# Interface edits in a nanobody against RsfS

The target was the ribosomal silencing factor RsfS from Verrucomicrobiota.

Target sequence: MSTKTKAELKGEELLAICCKTLDDAKAENIVALDVRGVSSITNYLVLASALAEPHLRALRRDLDKALKDHKVKILGVDEGDFSGWAVVDAFDVMIHLFSPETRDTYKLEALWKDGVSVDVEKLLGA

Starting nanobody, numbered sequentially along the chain: QVQLVESGGGLVQVGGSLRLSCVVSGSYSDISPIGWYRQAPGKRREMVADITIDGSLVYAGSVKGRFTISRDNAKKTSYLQMNNVKPEDTGVYYCRLVIYKFYWGQGTQVTVSS

The two are predicted to dock like this:
Amino acid sequence: MSTKTKAELKGEELLAICCKTLDDAKAENIVALDVRGVSSITNYLVLASALAEPHLRALRRDLDKALKDHKVKILGVDEGDFSGWAVVDAFDVMIHLFSPETRDTYKLEALWKDGVSVDVEKLLGA
Amino acid sequence: QVQLVESGGGLVQVGGSLRLSCVVSGSYSDISPIGWYRQAPGKRREMVADITIDGSLVYAGSVKGRFTISRDNAKKTSYLQMNNVKPEDTGVYYCRLVIYKFYWGQGTQVTVSS
């Protein structure tokens, strides 16, 4: 019998919804990291690139809608406001959306050595 | 379980210097450096200085050359050295975790007087 956890969507199920939403909206270079062994703040990080600022805003809106449709509480949204870096905090999963320039500047991919990479293609059921 | 506490704010004369500190307490991940934001009255919070994962420094154009961010990992502390302050630097200064952008301190007031 399913538990309350499925009603609240957590873990890899929430991660898959976030990654699928981004993939459907043509985000590039989607990376998912399991950070439970290295972070006390969130369980998963998702990094994705937008093609341009309007696309970044569209990705953020698509994530917001998908999370609300699945009744996932959004703890916070950093809209990015032309900085090239927006964040959606869904508690169990934190999603970072970047312009390519800002992604290169902050280099969050370095977290791969400290976190466990999640196979996004497998998550999407490709 | 993570708290960030800013200190060192206060009144400073135009052209003067001030050093802000931010201490992280509770459980702390080594993968998130600490950055600095500020908010002037009636304005949005803006980035002042960040440290990237690889240790590179990022500054807002308005403070570049005047402010320096640094850290002491043993003390779980970030510092913002403010030199040659201007009236535009007046505001509440917040630290936050760079990777986990929603975790903020309560802020410390900096007031630049002529």

All structures, and all gains or losses in binding, were computed rather than measured.

## I31V/D50S/K101P/F102P

The I31V/D50S/K101P/F102P mutant was predicted to bind less tightly than the incumbent, the starting design, and could not be placed reliably on the target. In CDR3, Lys101 had formed a salt bridge with target Asp78, and Phe102 had covered target Gly76 to Asp78, Val87 and Asp89. Prolines offer neither the charge nor the aromatic surface and constrain the backbone, although the accompanying edits may also have contributed.

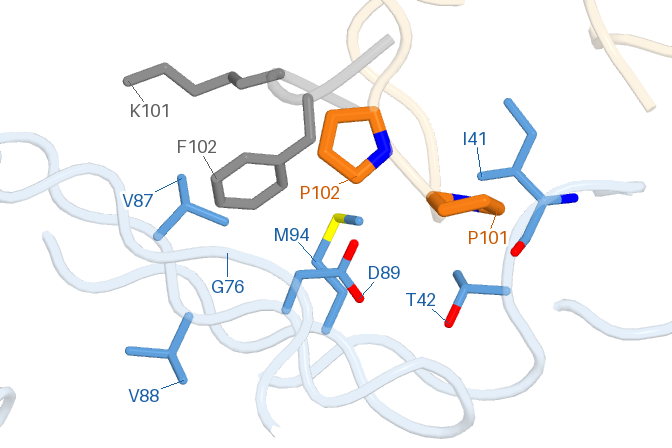
F102P and K101P overlaid on the earlier pose near target Gly76, Val87 and Asp89, with old side chains gray, new ones orange and target residues blue. Dashes in these pictures mark polar contacts in a single prediction; the text goes by what most predictions agree on, which may be fewer bonds.

## T52L/D54Y/V58Y

T52L/D54Y/V58Y gave a weaker predicted hit than the incumbent, with an uncertain binding mode. In CDR2, Thr52 had rested against target Tyr106 and Asp54 against target Lys107, while Val58 only grazed the target. Larger side chains may have crowded this edge, and Tyr54 removed a negative charge beside the lysine.

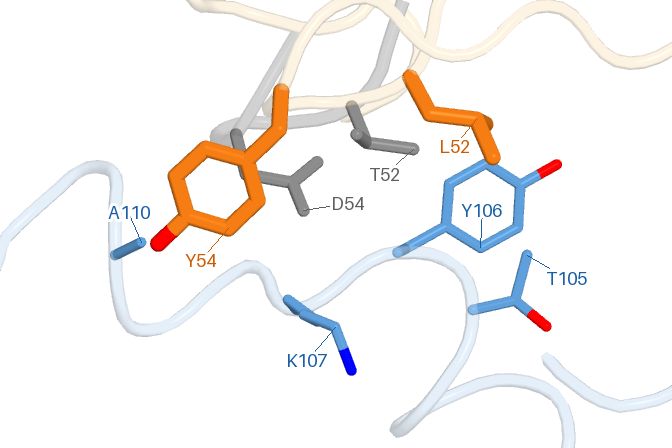
T52L and D54Y with target Thr105, Tyr106 and Lys107.

## I31T/D50E/L97T/Y103L

The I31T/D50E/L97T/Y103L mutant was expected to bind less avidly than the incumbent, and its placement was unresolved. Ile31 in CDR1 had contacted target Leu111, while Tyr103 and, marginally, Leu97 in CDR3 had met target Ile41. The edits reduced nonpolar surface at these sites, and the longer Glu50 may have been unable to reproduce the hydrogen bond from Asp50 to target Tyr106.

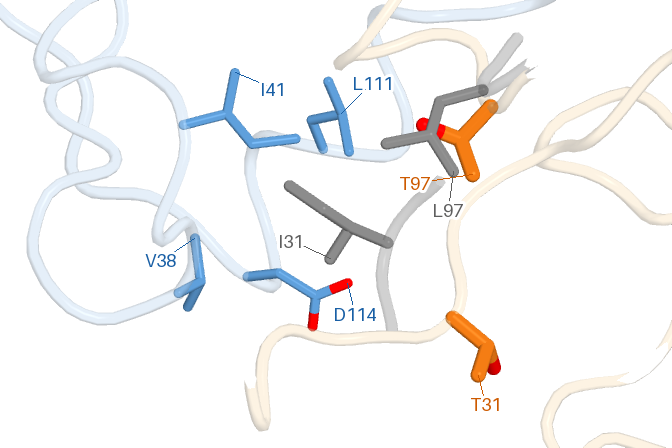
I31T and L97T overlaid on the earlier pose near target Val38, Ile41 and Leu111.

## T52D/Y100F/F102Y/Y103F

Modelling suggested that T52D/Y100F/F102Y/Y103F would bind less tightly than the incumbent, and yielded no dependable pose. The aromatic swaps looked conservative, but Phe100 lacked the hydroxyl available to Tyr100 for its hydrogen bond with target Ser39, and Tyr102 added one at a closely fitted site. Asp52 also introduced charge where threonine had lain against target Tyr106.

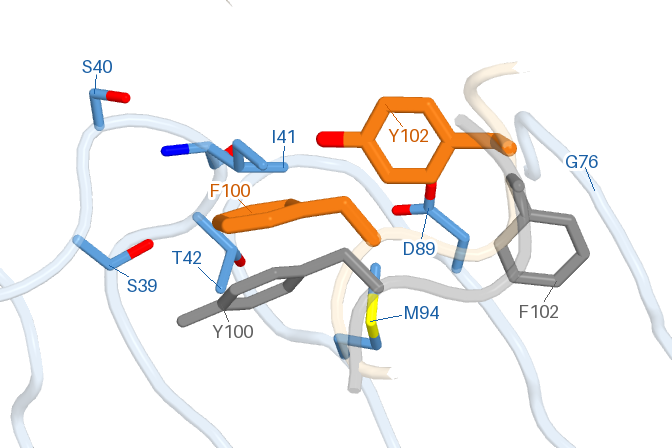
F102Y and Y100F overlaid on the earlier pose near target Ser39, Ile41, Asp89 and Met94.

## V98L/I99V/K101R

The V98L/I99V/K101R mutant was a much stronger predicted hit and became the incumbent, carrying all three CDR3 edits forward. Leu98 retained the contacts with target Trp85 and Tyr106. Val99 kept the backbone hydrogen bond to target His96 and the contact with target Leu111, and additionally met target Leu45.

Arg101 preserved the salt bridge with target Asp78 and the contacts with target Trp85 and Val87, while also reaching target His96. Its broad guanidinium group plausibly suited a site combining an acid with aromatic rings. Elsewhere, binder Val58 settled against target Tyr106. The gain could not be assigned to one edit.

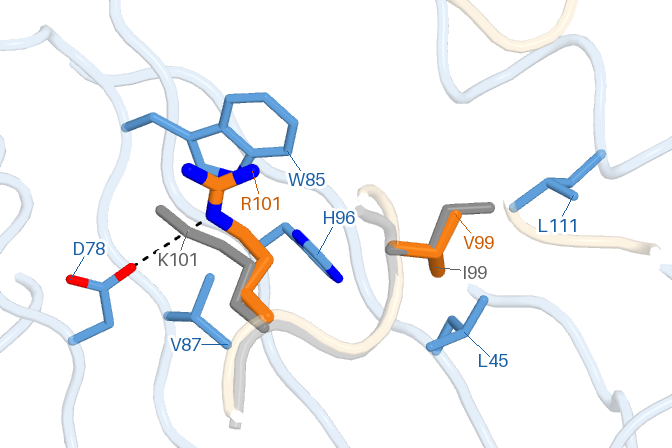
K101R and I99V with target Leu45, Asp78, Trp85 and His96.

## D50L/Y100F/Y103D

D50L/Y100F/Y103D was predicted to bind far less avidly than the incumbent, and no trustworthy complex emerged. Leu50 and Phe100 could not supply the side-chain hydrogen bonds previously made to target Tyr106 and Ser39, respectively. Asp103 substituted a charge for the ring beside target Ile41, a likely mismatch with that hydrophobic residue.

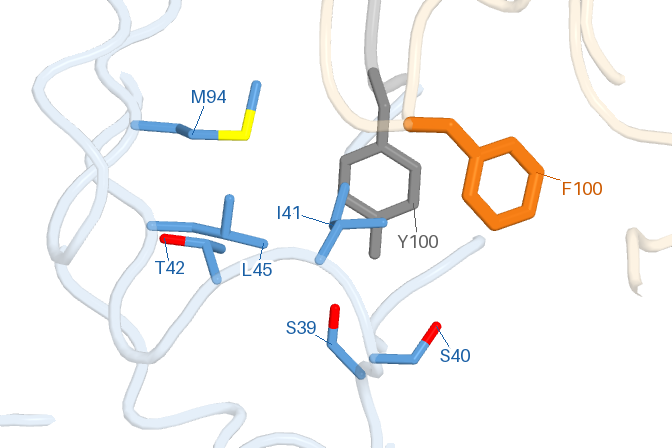
Y100F with target Ser39, Ile41, Thr42 and Met94.

## I53F/R96P/L98I

The I53F/R96P/L98I mutant was computed to bind much less tightly than the incumbent and had no well-defined orientation. Binder Arg96 had formed a salt bridge with target Asp78, which proline could not replace, and proline may also have distorted the base of CDR3. Phe53 added bulk where isoleucine had met target Leu108, Ala110 and Leu111, while Ile98 altered the branching beside target Trp85 and Tyr106.

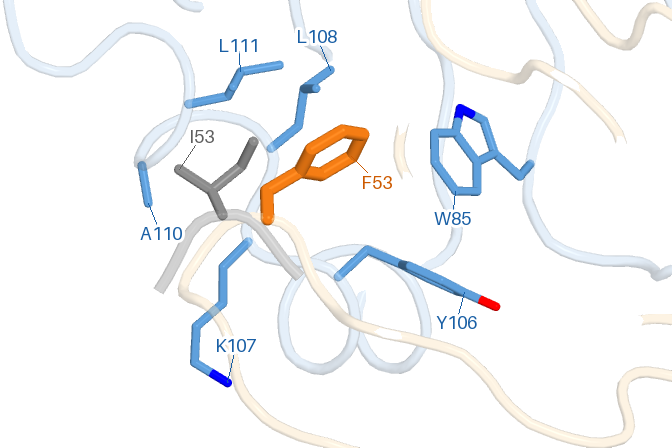
I53F with target Lys107, Leu108, Ala110 and Leu111.

## D54N/R101S/F102L

D54N/R101S/F102L gave a far weaker predicted hit than the incumbent, without a reliable pose. Asp54 had only brushed target Lys107, so the CDR3 edits seemed the likelier cause. Ser101 lacked the reach and charge to pair with target Asp78, and Leu102 offered less surface to the target patch around Val87 and Met94.

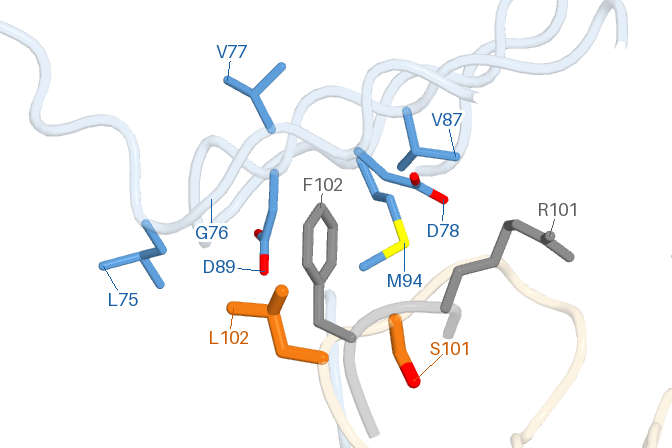
F102L and R101S overlaid on the earlier pose near target Asp78, Val87 and Asp89.

## S29P/I31V/F102T

The S29P/I31V/F102T mutant was expected to bind much less avidly than the incumbent, and its position remained uncertain. In CDR1, Ser29 had hydrogen-bonded to the backbone of target Val38, and Ile31 had contacted target Val38 and Leu111. Proline removed the hydrogen-bonding groups, valine shortened the nonpolar side chain, and Thr102 was probably too small to replace the CDR3 ring.

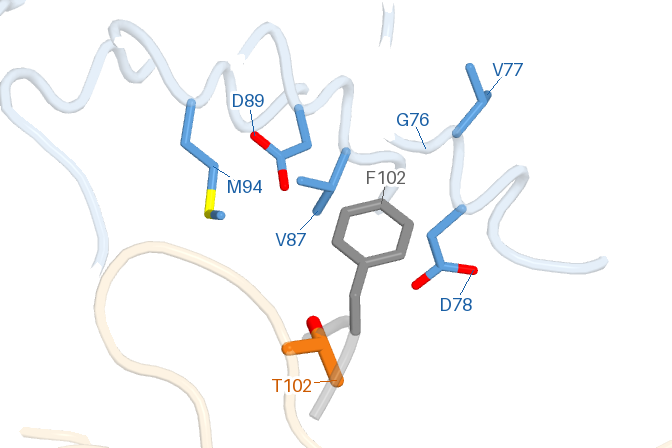
F102T overlaid on the earlier pose near target Gly76, Val87 and Met94.

## I53T/L98V/R101K

Modelling indicated that I53T/L98V/R101K would bind far less tightly than the incumbent, although a defined interface persisted. Thr53 gave up contacts with target Leu108 and Ala110 but hydrogen-bonded to the backbone of target Tyr106 and Lys107, and binder Asp54 gained a salt bridge with that lysine. Val98 still met target Trp85 and Tyr106.

Lys101 kept the salt bridge with target Asp78 and gained a hydrogen bond to the target Trp85 backbone, but no longer reached target His96. Binder Arg96 lost its salt bridge, and binder Val58 left target Tyr106. These losses may have outweighed the new polar contacts.

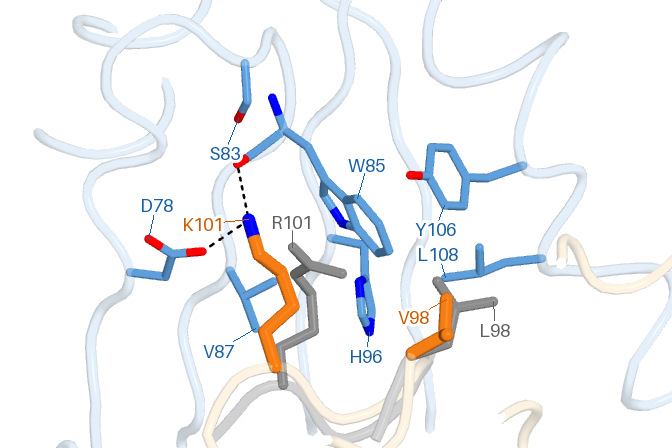
R101K and L98V with target Asp78, Trp85, His96 and Tyr106.

## D50S/I53L/L97I/F102M

The D50S/I53L/L97I/F102M mutant was a much weaker predicted hit than the incumbent and could not be positioned with confidence. Leu53 and Ile97 conserved size and hydrophobicity. The more drastic changes were Ser50, which removed the carboxylate that had bonded to target Tyr106, and Met102, which put a flexible chain in place of the flat ring on target Val87.

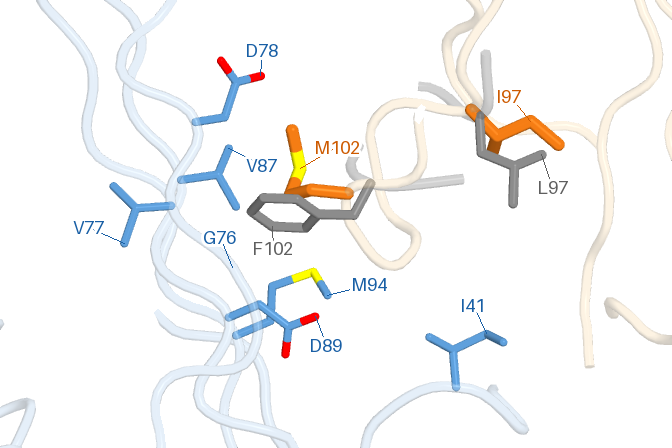
F102M and L97I with target Ile41, Val87 and Met94.

## L97F/L98H/F102L/Y103M

L97F/L98H/F102L/Y103M was predicted to bind far less avidly than the incumbent, with no settled binding mode. His98 introduced a polar ring where leucine had lain between target Trp85 and Tyr106, and Leu102 again removed the aromatic side chain. Phe97 and Met103 reshaped the surface near target Ile41, so several disruptions were possible.

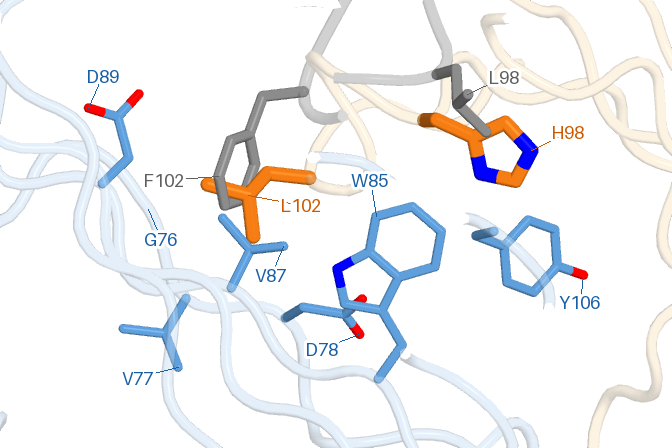
F102L and L98H with target Trp85, Val87 and Tyr106.

## S29M/I31W/F102A

The S29M/I31W/F102A mutant was computed to bind much less tightly than the incumbent, and its pose was unreliable. Met29 lacked the serine hydroxyl near target Val38, and Trp31 may have been too large for the space beside target Val38 and Leu111. Ala102 left only a methyl group where phenylalanine had made broad contact.

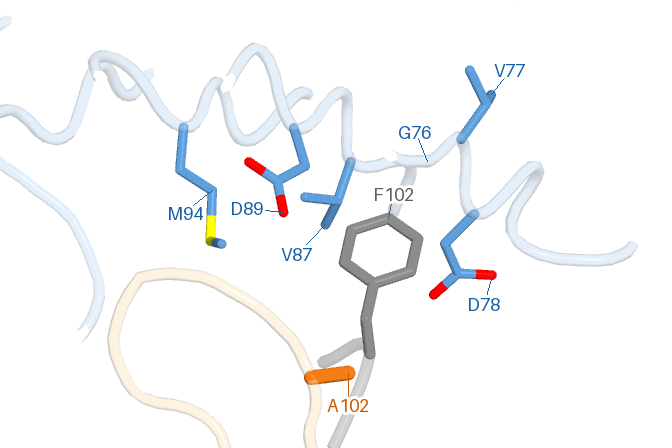
F102A overlaid on the earlier pose near target Gly76, Asp78 and Val87.

## I53T/L98V/V99F/Y100R

I53T/L98V/V99F/Y100R gave a far stronger predicted hit and became the incumbent with all four edits retained. The nanobody shifted on the target. Phe99 left target Leu45 and lay against target Leu111 and Trp112, a hydrophobic surface suited to an aromatic ring. Arg100 abandoned the tyrosine's contacts with target Ser39, Ile41, Thr42 and Met94, rested on target Trp112, and took over the backbone hydrogen bond to target His96 from position 99.

Thr53 bonded to the backbone of target Tyr106 and Lys107, while Val98 kept only target Trp85. Binder Pro33 gained target Tyr106 and Leu108, and binder Ile31 exchanged target Val38 for Ala110. Binder Arg101 now paired with target Asp89, while binder Arg96 lost its salt bridge.

I53T/L98V had also appeared in a much weaker mutant alongside R101K. The gain therefore probably depended on the new residues at 99 and 100, on keeping Arg101, or on both.

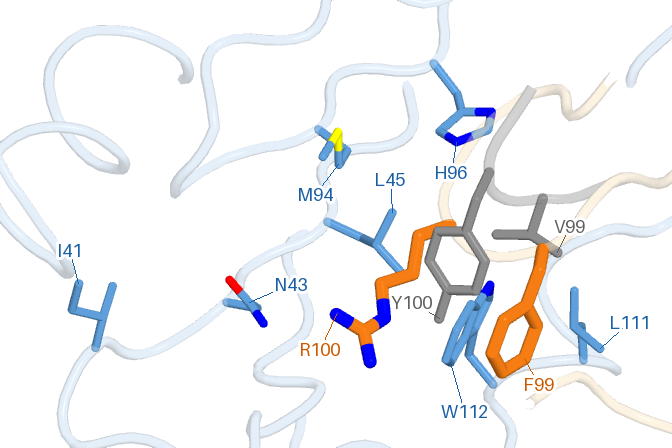
Y100R and V99F with target His96, Leu111 and Trp112.

## V58I/F99V/R100Y/R101K

The V58I/F99V/R100Y/R101K mutant was expected to bind far less avidly than the incumbent and lacked a dependable pose. It restored earlier residues at both positions that had engaged target Trp112, and shortened the side chain paired with target Asp89. Val58 had only skimmed target Thr105, so the result was consistent with a joint role for Phe99, Arg100 and Arg101.

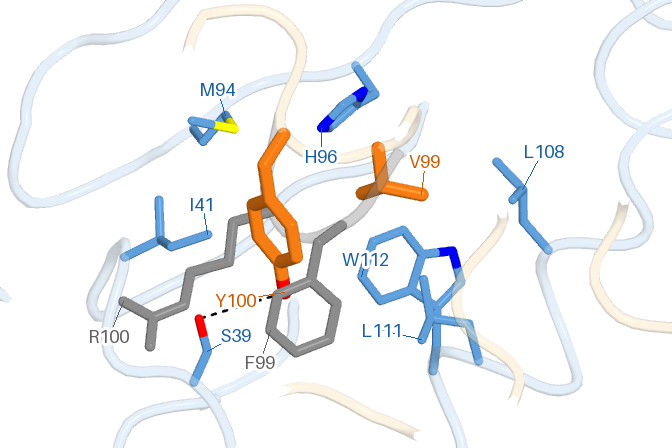
R100Y and F99V with target His96, Leu111 and Trp112.

## S32G/T53A/F102Y

Modelling suggested that S32G/T53A/F102Y would bind much less tightly than the incumbent, and left its placement unresolved. Ala53 lacked the hydroxyl for bonding to the target backbone. Tyr102 added a polar group where phenylalanine now contacted target Asp78, Gly80, Trp85 and Val87. Ser32 had made little contact, though glycine may have loosened CDR1.

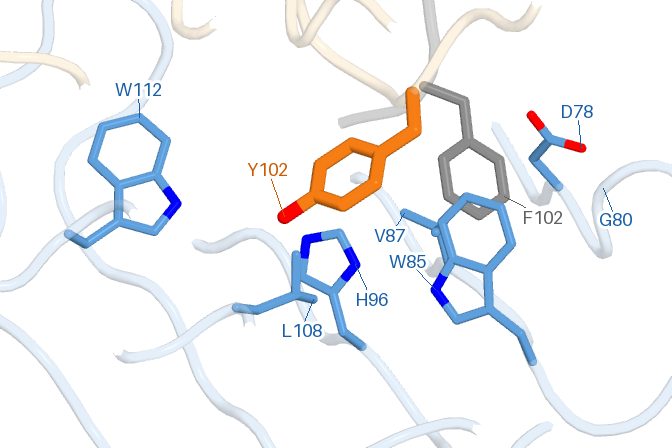
F102Y with target Asp78, Gly80, Trp85 and Val87.

## S29I/S32M/V98M/F99L

The S29I/S32M/V98M/F99L mutant was a far weaker predicted hit than the incumbent and adopted a shifted pose. Ile29 and Met32 met target Ile41, where the serines had only grazed target Leu111, and Met98 added target Val87 to its contact with Trp85. However, Leu99 lost the phenylalanine's contacts with target Leu111 and Trp112 and merely brushed target Ile41 and Met94.

Framework Tyr37 and Met47 also lost target Asp81. New hydrogen bonds from binder Arg96 and Arg100 apparently did not compensate for these losses.

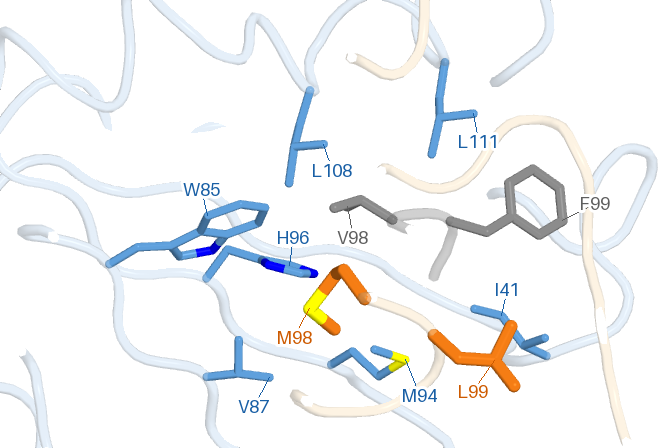
V98M and F99L with target Trp85, Val87, Met94 and Leu111.

## Final design and target preferences

The best design was the I53T/L98V/V99F/Y100R mutant, which differed from the start by I53T/I99F/Y100R/K101R. It had a confidently modelled interface and was predicted to bind far more tightly than the starting nanobody.

Final sequence: QVQLVESGGGLVQVGGSLRLSCVVSGSYSDISPIGWYRQAPGKRREMVADITTDGSLVYAGSVKGRFTISRDNAKKTSYLQMNNVKPEDTGVYYCRLVFRRFYWGQGTQVTVSS

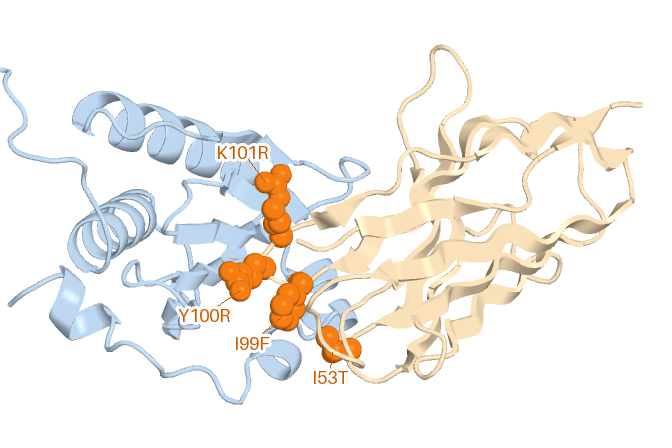
The final complex, with the target pale blue, the binder pale orange and side chains that differ from the start as orange spheres.

The predictions favored a CDR3 combining hydrophobic and basic side chains: aromatic Phe99 against target Leu111 and Trp112, Arg100 along target Trp112 with its backbone bonded to target His96, and Arg101 paired with target Asp89. Aliphatic Val98 and aromatic Phe102 covered target Trp85, with Phe102 also reaching target Val87.

In CDR2, the favored residues were small and polar, with Asp50 hydrogen-bonded to target Tyr106, Thr52 beside that ring, Thr53 bonded to the nearby backbone and Asp54 paired with target Lys107. Nonpolar Ile31 and Pro33 in CDR1 contacted the same helical region. Framework Tyr37, Arg44, Arg45, Met47 and Trp104 engaged the target stretch from Asp78 to Phe82, but were not varied.

The predictions disfavored every mutant that replaced binder Ile31, Asp50, Arg101 or Phe102, shrank Phe99, or introduced proline into CDR1 or CDR3. Because edits always came in groups, these preferences were inferred from combinations and were not established for single residues.